Designing an antibody Fv against a 2Fe-2S domain protein

The target is a 2Fe-2S iron-sulfur cluster binding domain-containing protein from Gloeobacterales.

Target sequence: MTTYTIQLVLPAGTKEIQCESDEYILDAALKNRIKLPYSCKAGVCGTCTAHLEKGTVNQDEQEILDEDEIASGSVQLCVAYPTDNCVIRSHARV

Starting Fv, with VH and VL each numbered sequentially: VH: EVQLVESGGGLVQPGGSLRLSCAASGFTLSDYFMHWVRQAPGKGLEWVASIHAYVGYTSYADSVKGRFTISADTSKNTAYLQMNSLRAEDTAVYYCARGDFLYSNGIWVEVLLYWGQGTLVTVSS VL: DIQMTQSPSSLSASVGDRVTITCRASQSIIDYLAWYQQKPGKAPKLLIYSASSLLSGVPSRFSGSRSGTDFTLTISSLQPEDFATYYCQQSLDDDFTFGQGTKVEIK

Predicted complex (target, then binder):
Amino acid sequence: MTTYTIQLVLPAGTKEIQCESDEYILDAALKNRIKLPYSCKAGVCGTCTAHLEKGTVNQDEQEILDEDEIASGSVQLCVAYPTDNCVIRSHARV
Amino acid sequence: EVQLVESGGGLVQPGGSLRLSCAASGFTLSDYFMHWVRQAPGKGLEWVASIHAYVGYTSYADSVKGRFTISADTSKNTAYLQMNSLRAEDTAVYYCARGDFLYSNGIWVEVLLYWGQGTLVTVSS
Amino acid sequence: DIQMTQSPSSLSASVGDRVTITCRASQSIIDYLAWYQQKPGKAPKLLIYSASSLLSGVPSRFSGSRSGTDFTLTISSLQPEDFATYYCQQSLDDDFTFGQGTKVEIK
């Protein structure tokens, strides 16, 4: 289990959290009292979509993004594990 | 059909305690941000507290921190507001609301789309 | 903490009038602003979200706009059922903040 640093670029400003390699980024943010949008929490509705500006994630469980969206940096935070330190822009789609 | 029903309001003396309930039906409460919003007689709306039971998120307005505790019982699909050390200024109708995220203008905004009918709390000698 | 200053606190208008209510945020909230209508004895109802987006089922005489930190709710032709109190609400940060409300009375 590895701990990664996640920079969340939010509408109100940038915040930094720690996220374990076996923890969803959405859950880590919410536990740190950073409210992010979500609905289904299963990777099927798109509400938790954010933009990965730097780093890498495992989002094998997501079901809504196509290859082009993933390549452009789209991430479903509710089912994404960090695999590196990340910079993520929240509350916007790619 | 989404429904929220508040209960537990009543008359209480200053320094007393009261527990409000918000019974939810038509959805799984622990999957949503749930909120308490109060309105003193003849006054505006004031957000009080929020919970997301699945992840353990809670937040409180400064006016109630240390006195009020929001909680949920997922097996009963119900949120609670435990109000301690009540003051006259806590007199209000207390609403329970479900937070929903809506998309427009390139953003997801949280709104209070579903509200209960409210329950009156009166703090008076 | 973000403060929302709403004006006027009350107004009187005739059926058919154009009514404008404003709400100013103490800092930028982008489009994280909603408008609610509340009738006496009832819970609030959402009208507008994302500053300008009309909720489905809300009459088209309602509209919202933003200029910087100033937000406007407009009723283009006031109807008798629009007698109510209106609240703006920011949702940019974790803690919601409501404006203090504008009571609209039919003259």
């Amino acid at each position: 289990m590895t701990t990664y640093t996640i920079q969340l670029v939010l509408p109100a400003g940038t915040k930094e959290i720690q996220c374990e390699s076996d923890e969803y980024i959405l859950d880590a943010a919410l536990k740190n009292r950073i409210k992010l949008p979500y609905s289904c929490k299963a990777g099927v509705c798109g509400t938790c979509t954010a933009h990965l500006e730097k780093g890498t994630v495992n989002q094998d469980e997501q079901e809504i993004l196509d290859e082009d969206e993933i390549a452009s940096g789209s991430v479903q935070l509710c089912v994404a594990y960090p695999t590196d330190n990340c910079v993520i822009r929240s509350h916007a789609r790619v | 059909e989404v429904q929220l029903v508040e209960s537990g309001g009543g008359l209480v003396q200053p320094g007393g305690s009261l527990r409000l309930s918000c019974a939810a039906s038509g959805f799984t409460l622990s999957d949503y941000f749930m909120h308490w919003v109060r309105q003193a007689p003849g006054k505006g709306l004031e957000w009080v507290a929020s919970i997301h039971a699945y992840v353990g998120y809670t937040s409180y307005a400064d006016s109630v921190k240390g006195r009020f505790t929001i909680s949920a019982d997922t097996s009963k699909n119900t949120a609670y507001l435990q109000m301690n050390s009540l003051r006259a200024e806590d007199t209000a109708v207390y609403y329970c609301a479900r937070g929903d995220f809506l998309y427009s203008n390139g953003i997801w905004v949280e709104v209070l789309l579903y509200w209960g009918q409210g329950t009156l709390v009166t703090v008076s000698s | 903490d973000i403060q929302m200053t709403q004006s006027p606190s009350s107004l009187s208008a005739s059926v058919g009038d154009r009514v404008t209510i404003t709400c100013r945020a103490s800092q930028s909230i982008i489009d994280y602003l909603a408008w609610y209508q509340q009738k006496p004895g009832k819970a609030p109802k959402l009208l507008i979200y994302s500053a300008s987006s009309l909720l489905s089922g809300v009459p088209s005489r309602f509209s919202g706009s933003r200029s910087g930190t100033d937000f406007t709710l407009t009723i283009s032709s006031l109807q008798p059922e629009d007698f109510a109190t209106y609240y703006c609400q920011q949702s940019l940060d974790d803690d919601f903040t409501f404006g203090q409300g504008t009571k609209v009375e039919i003259k």

All structures and binding effects described here are predicted by computation, and none has been measured.

1. What does VH V55Y, in CDR-H2, do to the starting design? Result: Predicted binding is about the same, so the starting design remains the current lead. Valine rests against target L30. Tyrosine keeps that contact, reaches target Y38 and hydrogen-bonds to target D27, while VH D31 gains a salt bridge to target K41. The contacts do not explain why these additions bring no benefit.

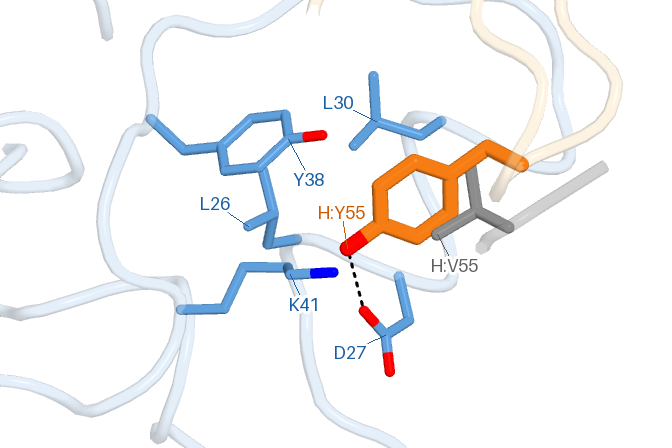
VH V55Y with target L26, D27, L30, Y38 and K41, showing the old side chain in gray, the new in orange and the target in blue. In every panel, a dashed line is a polar contact in that particular model; the discussion ignores those that don't recur across predictions.

2. What happens when VH T58Y in CDR-H2 is paired with VH F101W in CDR-H3? Result: The pair is predicted to improve binding, and this variant becomes the current lead. Threonine only grazes target R33, whereas tyrosine lies against it. Phenylalanine contacts target P37, and the larger tryptophan extends over K35, L36 and T47 as well. VL Y32 also gains contact with target H91. Broader packing plausibly helps, though neither replacement is tested alone.

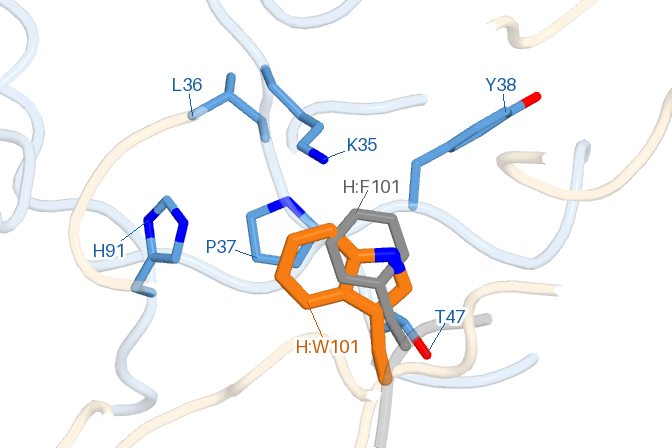
VH F101W with target K35, L36, P37, Y38, T47 and H91.

3. How do VH Y54M in CDR-H2 and VH E110R in CDR-H3 fare together? Result: They are predicted to impair binding severely and are dropped. In the current lead, the tyrosine touches target K41 and the glutamate forms a salt bridge with target K35. The variant cannot be placed reliably on the target. Arginine might repel the lysine, but losing the aromatic ring could also matter.

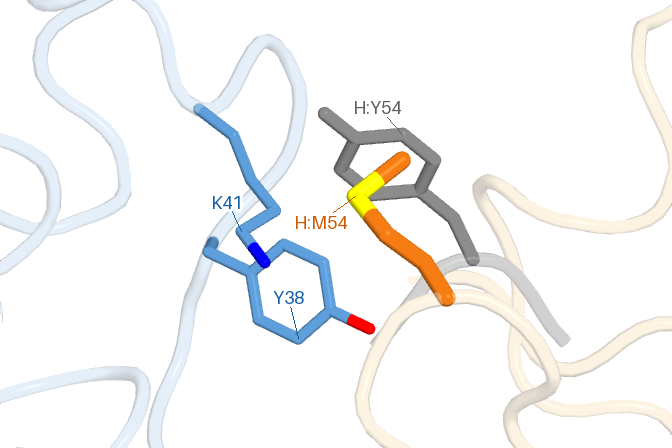
VH Y54M with target Y38 and K41.

4. What is the effect of VH N105G in CDR-H3? Result: Modelled binding hardly moves, and the current lead stands. Neither asparagine nor glycine makes lasting contact with the target, which probably accounts for the tolerance.

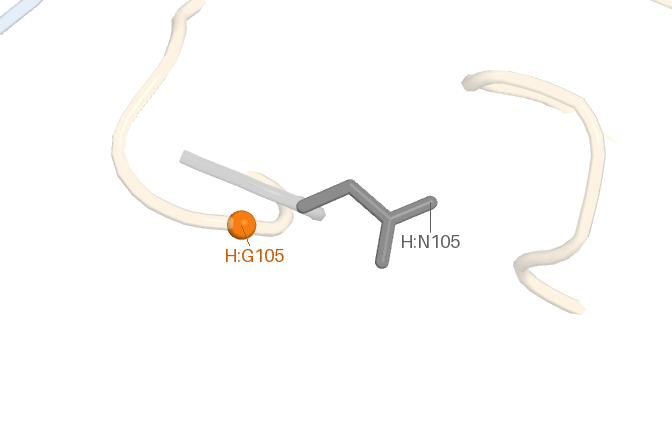
VH N105G, with no target residue near enough to draw.

5. What follows from VL L92F and VL F96M, both in CDR-L3? Result: This combination is predicted to impair binding greatly and is set aside. The original leucine sits against target P11 and A12, and VL F96 just brushes target K35. With no dependable model of the new complex, the loss cannot be assigned to either replacement.

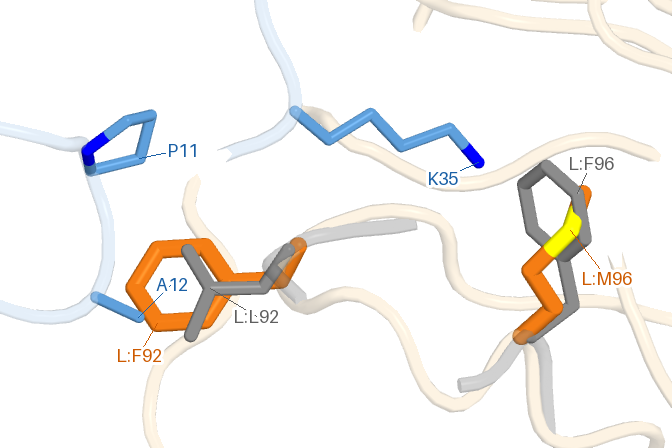
VL L92F and F96M with target P11, A12 and K35.

6. How does the design respond to VH E110W in CDR-H3? Result: Tryptophan is predicted to impair binding, so glutamate stays. The salt bridge to target K35 disappears, and the new ring finds no stable partner. VH Y57 also loses target K35, and VH W101 loses target T47. New hydrogen bonds from VH D31 and H52 to target Y38 apparently do not compensate for the missing charge pair.

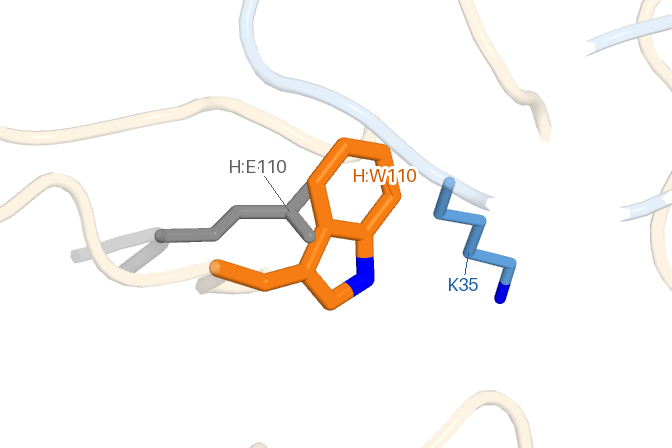
VH E110W with target K35.

7. What about VH E110D at the same position? Result: It too is predicted to impair binding and is not kept. Aspartate retains the negative charge but is one methylene shorter than glutamate. Reaching target K35 may therefore take length as well as charge, although the variant's placement is too uncertain to confirm this.

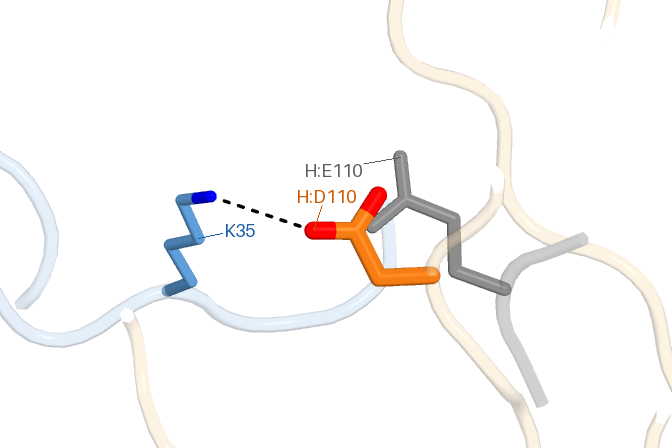
VH E110D with target K35.

8. What comes of combining the reversion VH Y58T with VH Y103L in CDR-H3? Result: Binding is predicted to stay level, and the current lead is retained. Packing against target R33 gives way to a backbone hydrogen bond, while leucine takes over the contact of VH Y103 with target R93. VH G106 gains a main-chain hydrogen bond to that same R93, and VL Y32 loses target H91. These exchanges may roughly cancel.

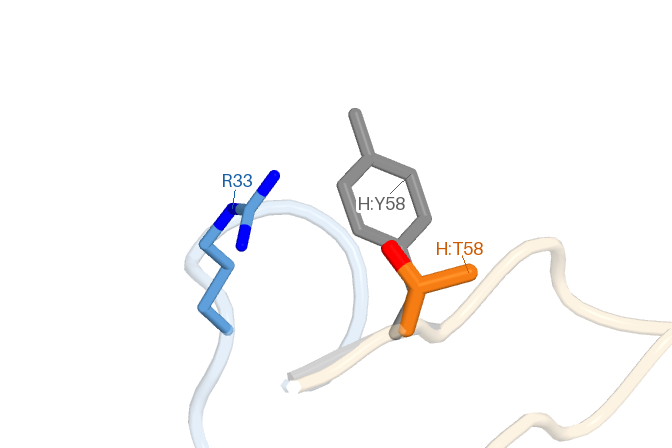
VH Y58T with target R33.

9. Does VH G56V in CDR-H2 shift the prediction? Result: Computed binding is essentially unchanged, and glycine is kept. Its backbone hydrogen bond to target R33 dwindles to a glancing contact with valine, while VH F33 picks up target Y38. Either that bond contributes little or the new packing offsets its loss.

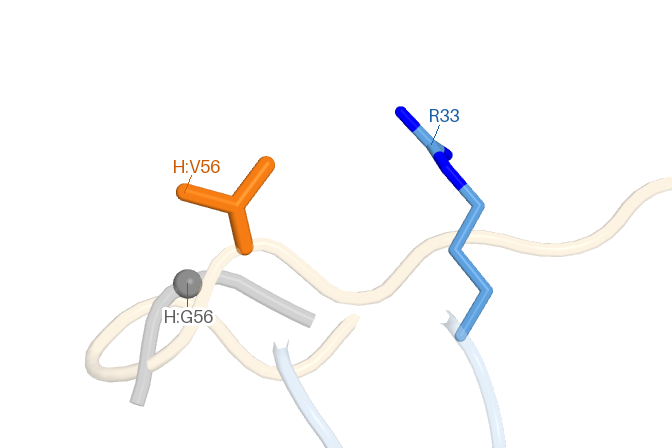
VH G56V with target R33.

10. How does VH W108L in CDR-H3 compare with the current lead? Result: The two are predicted to bind about equally, so tryptophan stays. Leucine gives up target G46 but still covers P37, T47 and H91, and the main-chain hydrogen bond to target H91 survives. A smaller hydrophobic side chain seems able to do most of the work here.

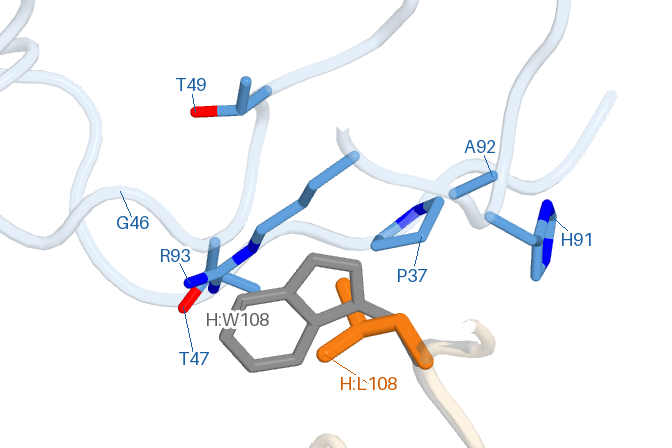
VH W108L with target P37, G46, T47, T49, H91, A92 and R93.

11. What do VH Y58V in CDR-H2 and VL L92S in CDR-L3 do together? Result: The variant is discarded, as the replacements are predicted to impair binding. The tyrosine had met target R33, and the leucine target P11 and A12, but the new contacts cannot be modelled with confidence. Small, polar serine may suit that nonpolar patch poorly, though valine could share the blame.

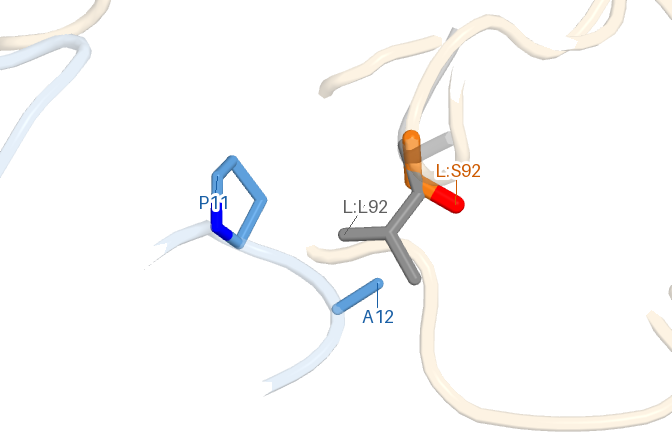
VL L92S with target P11 and A12.

12. What does VH F33W in CDR-H1 change? Result: Little difference in binding is expected, and the current lead carries on. Both rings lie against target K35, so the extra bulk seems to add little. Nearby, target Y38 gains a hydrogen bond with VH H52 and loses its contact with VH V55.

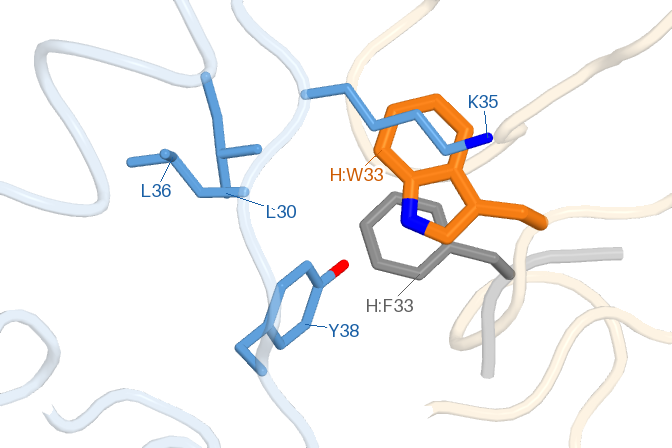
VH F33W with target L30, K35, L36 and Y38.

13. How does VH Y103D in CDR-H3 fare? Result: Aspartate here is predicted to impair binding and is not adopted. Tyrosine leans on target R93, whereas aspartate holds no steady contact despite its complementary charge. VH W108 also loses target G46, and VL Y32 loses target H91. Since leucine is tolerated in variant 8, this position probably needs packing surface more than charge.

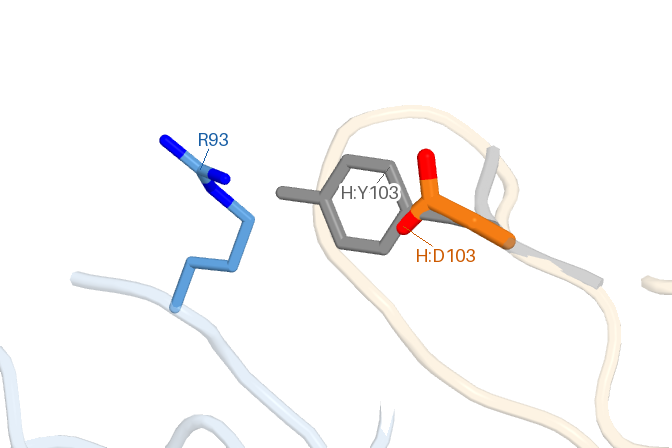
VH Y103D with target R93.

14. What happens with VH Y103P in CDR-H3 plus VL L92Y in CDR-L3? Result: Together they are predicted to impair binding, and neither goes forward. The old side chains contact target R93 and the target P11 and A12 patch, respectively, and no trustworthy arrangement emerges for the new ones. Proline may distort its loop, or tyrosine may crowd the patch.

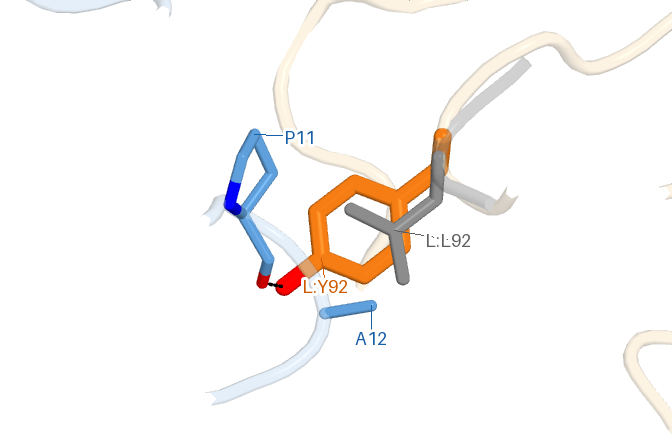
VL L92Y with target P11 and A12.

15. What is the outcome of VH Y58T alongside VL I30S in CDR-L1? Result: Predicted binding holds steady, leaving the current lead in place. Threonine hydrogen-bonds to target R33 instead of packing against it, and serine gives up a marginal contact with target P11. With variant 8, this suggests that VH W101 matters more than VH Y58 in variant 2, although each reversion comes with another replacement.

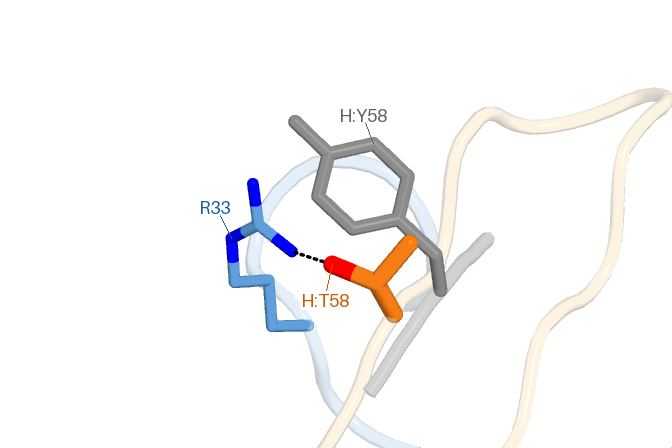
VH Y58T with target R33.

16. How do VH V55M in CDR-H2 and VH W101S in CDR-H3 affect the design? Result: They are predicted to impair binding, so both are dropped. In the current lead, valine touches target L30 and Y38, and tryptophan spans target K35, L36, P37 and T47. Serine could hardly cover that surface, but the variant has no reliable bound model and methionine may also contribute.

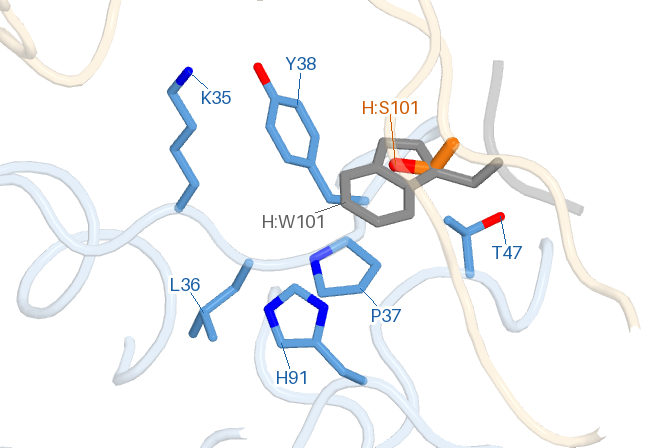
VH W101S with target K35, L36, P37, Y38, T47 and H91.

17. What does VH H52D in CDR-H2 do? Result: It is predicted to improve binding greatly, and this variant becomes the current lead. Where histidine only packs against target Y38, aspartate also hydrogen-bonds to it. VH S30 gains a backbone hydrogen bond to target K41, VH F33 gains target L30 and Y38, and VH V55 loses target Y38. Histidine also hydrogen-bonds to that tyrosine in variants 6, 12 and 13 without a net gain, so the benefit may come from a charged acceptor and the repacking around it.

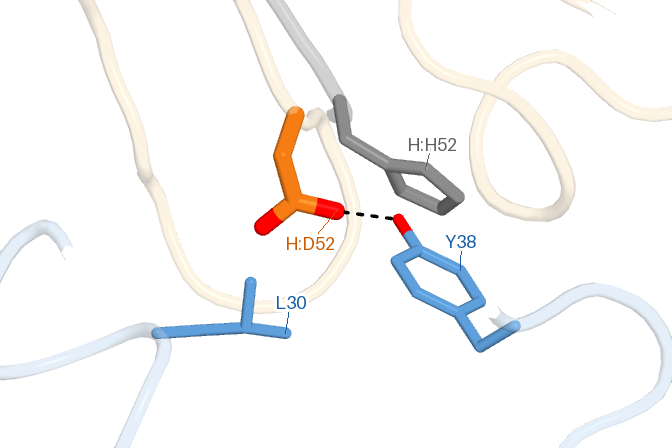
VH H52D with target L30 and Y38.

The best design overall is variant 17, which carries VH H52D, T58Y and F101W. It is predicted to bind far better than the starting Fv, and its interface is modelled with confidence.

Final sequence: VH: EVQLVESGGGLVQPGGSLRLSCAASGFTLSDYFMHWVRQAPGKGLEWVASIDAYVGYYSYADSVKGRFTISADTSKNTAYLQMNSLRAEDTAVYYCARGDWLYSNGIWVEVLLYWGQGTLVTVSS VL: DIQMTQSPSSLSASVGDRVTITCRASQSIIDYLAWYQQKPGKAPKLLIYSASSLLSGVPSRFSGSRSGTDFTLTISSLQPEDFATYYCQQSLDDDFTFGQGTKVEIK

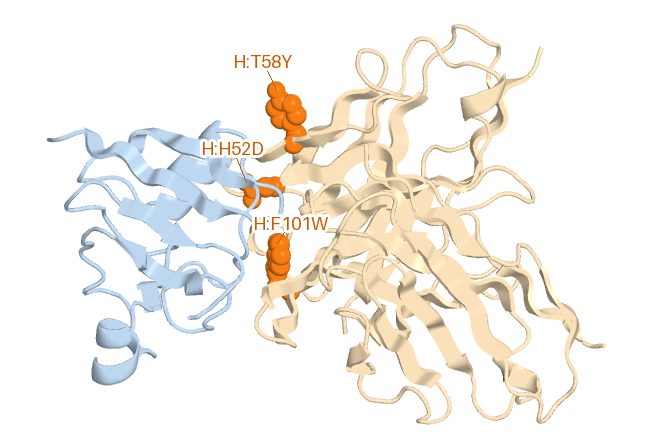
The whole final complex, with the target pale blue, the binder pale orange and the side chains that differ from the start as orange spheres.

The predictions favor a binder that covers the target loop from K35 to K41 with aromatic rings and well-placed acids. The clearest preferences are aspartate at VH 52, facing target Y38, and glutamate at VH 110, pairing with target K35. In the final model, VH D31 adds a salt bridge to target K41, while VH F33, Y54 and Y57 pack along this loop and the neighboring residues.

Around that core, the models favor hydrophobic surface: probably tryptophan at VH 101 over target P37, tyrosine or leucine at VH 103 against target R93, and tryptophan or leucine at VH 108 beside target H91. Leucine is the safest choice at VL 92, against target P11 and A12, since every variant replacing it fares worse, though always with a second replacement. VH 33, 55, 56, 58 and 105 and VL 30 each tolerate an alternative.

The predictions argue against shortening or removing the acid at VH 110 and against aspartate at VH 103. Less certainly, they disfavor shrinking VH W101. Neither extra contacts nor an opposite charge near a target side chain is enough by itself to improve predicted binding.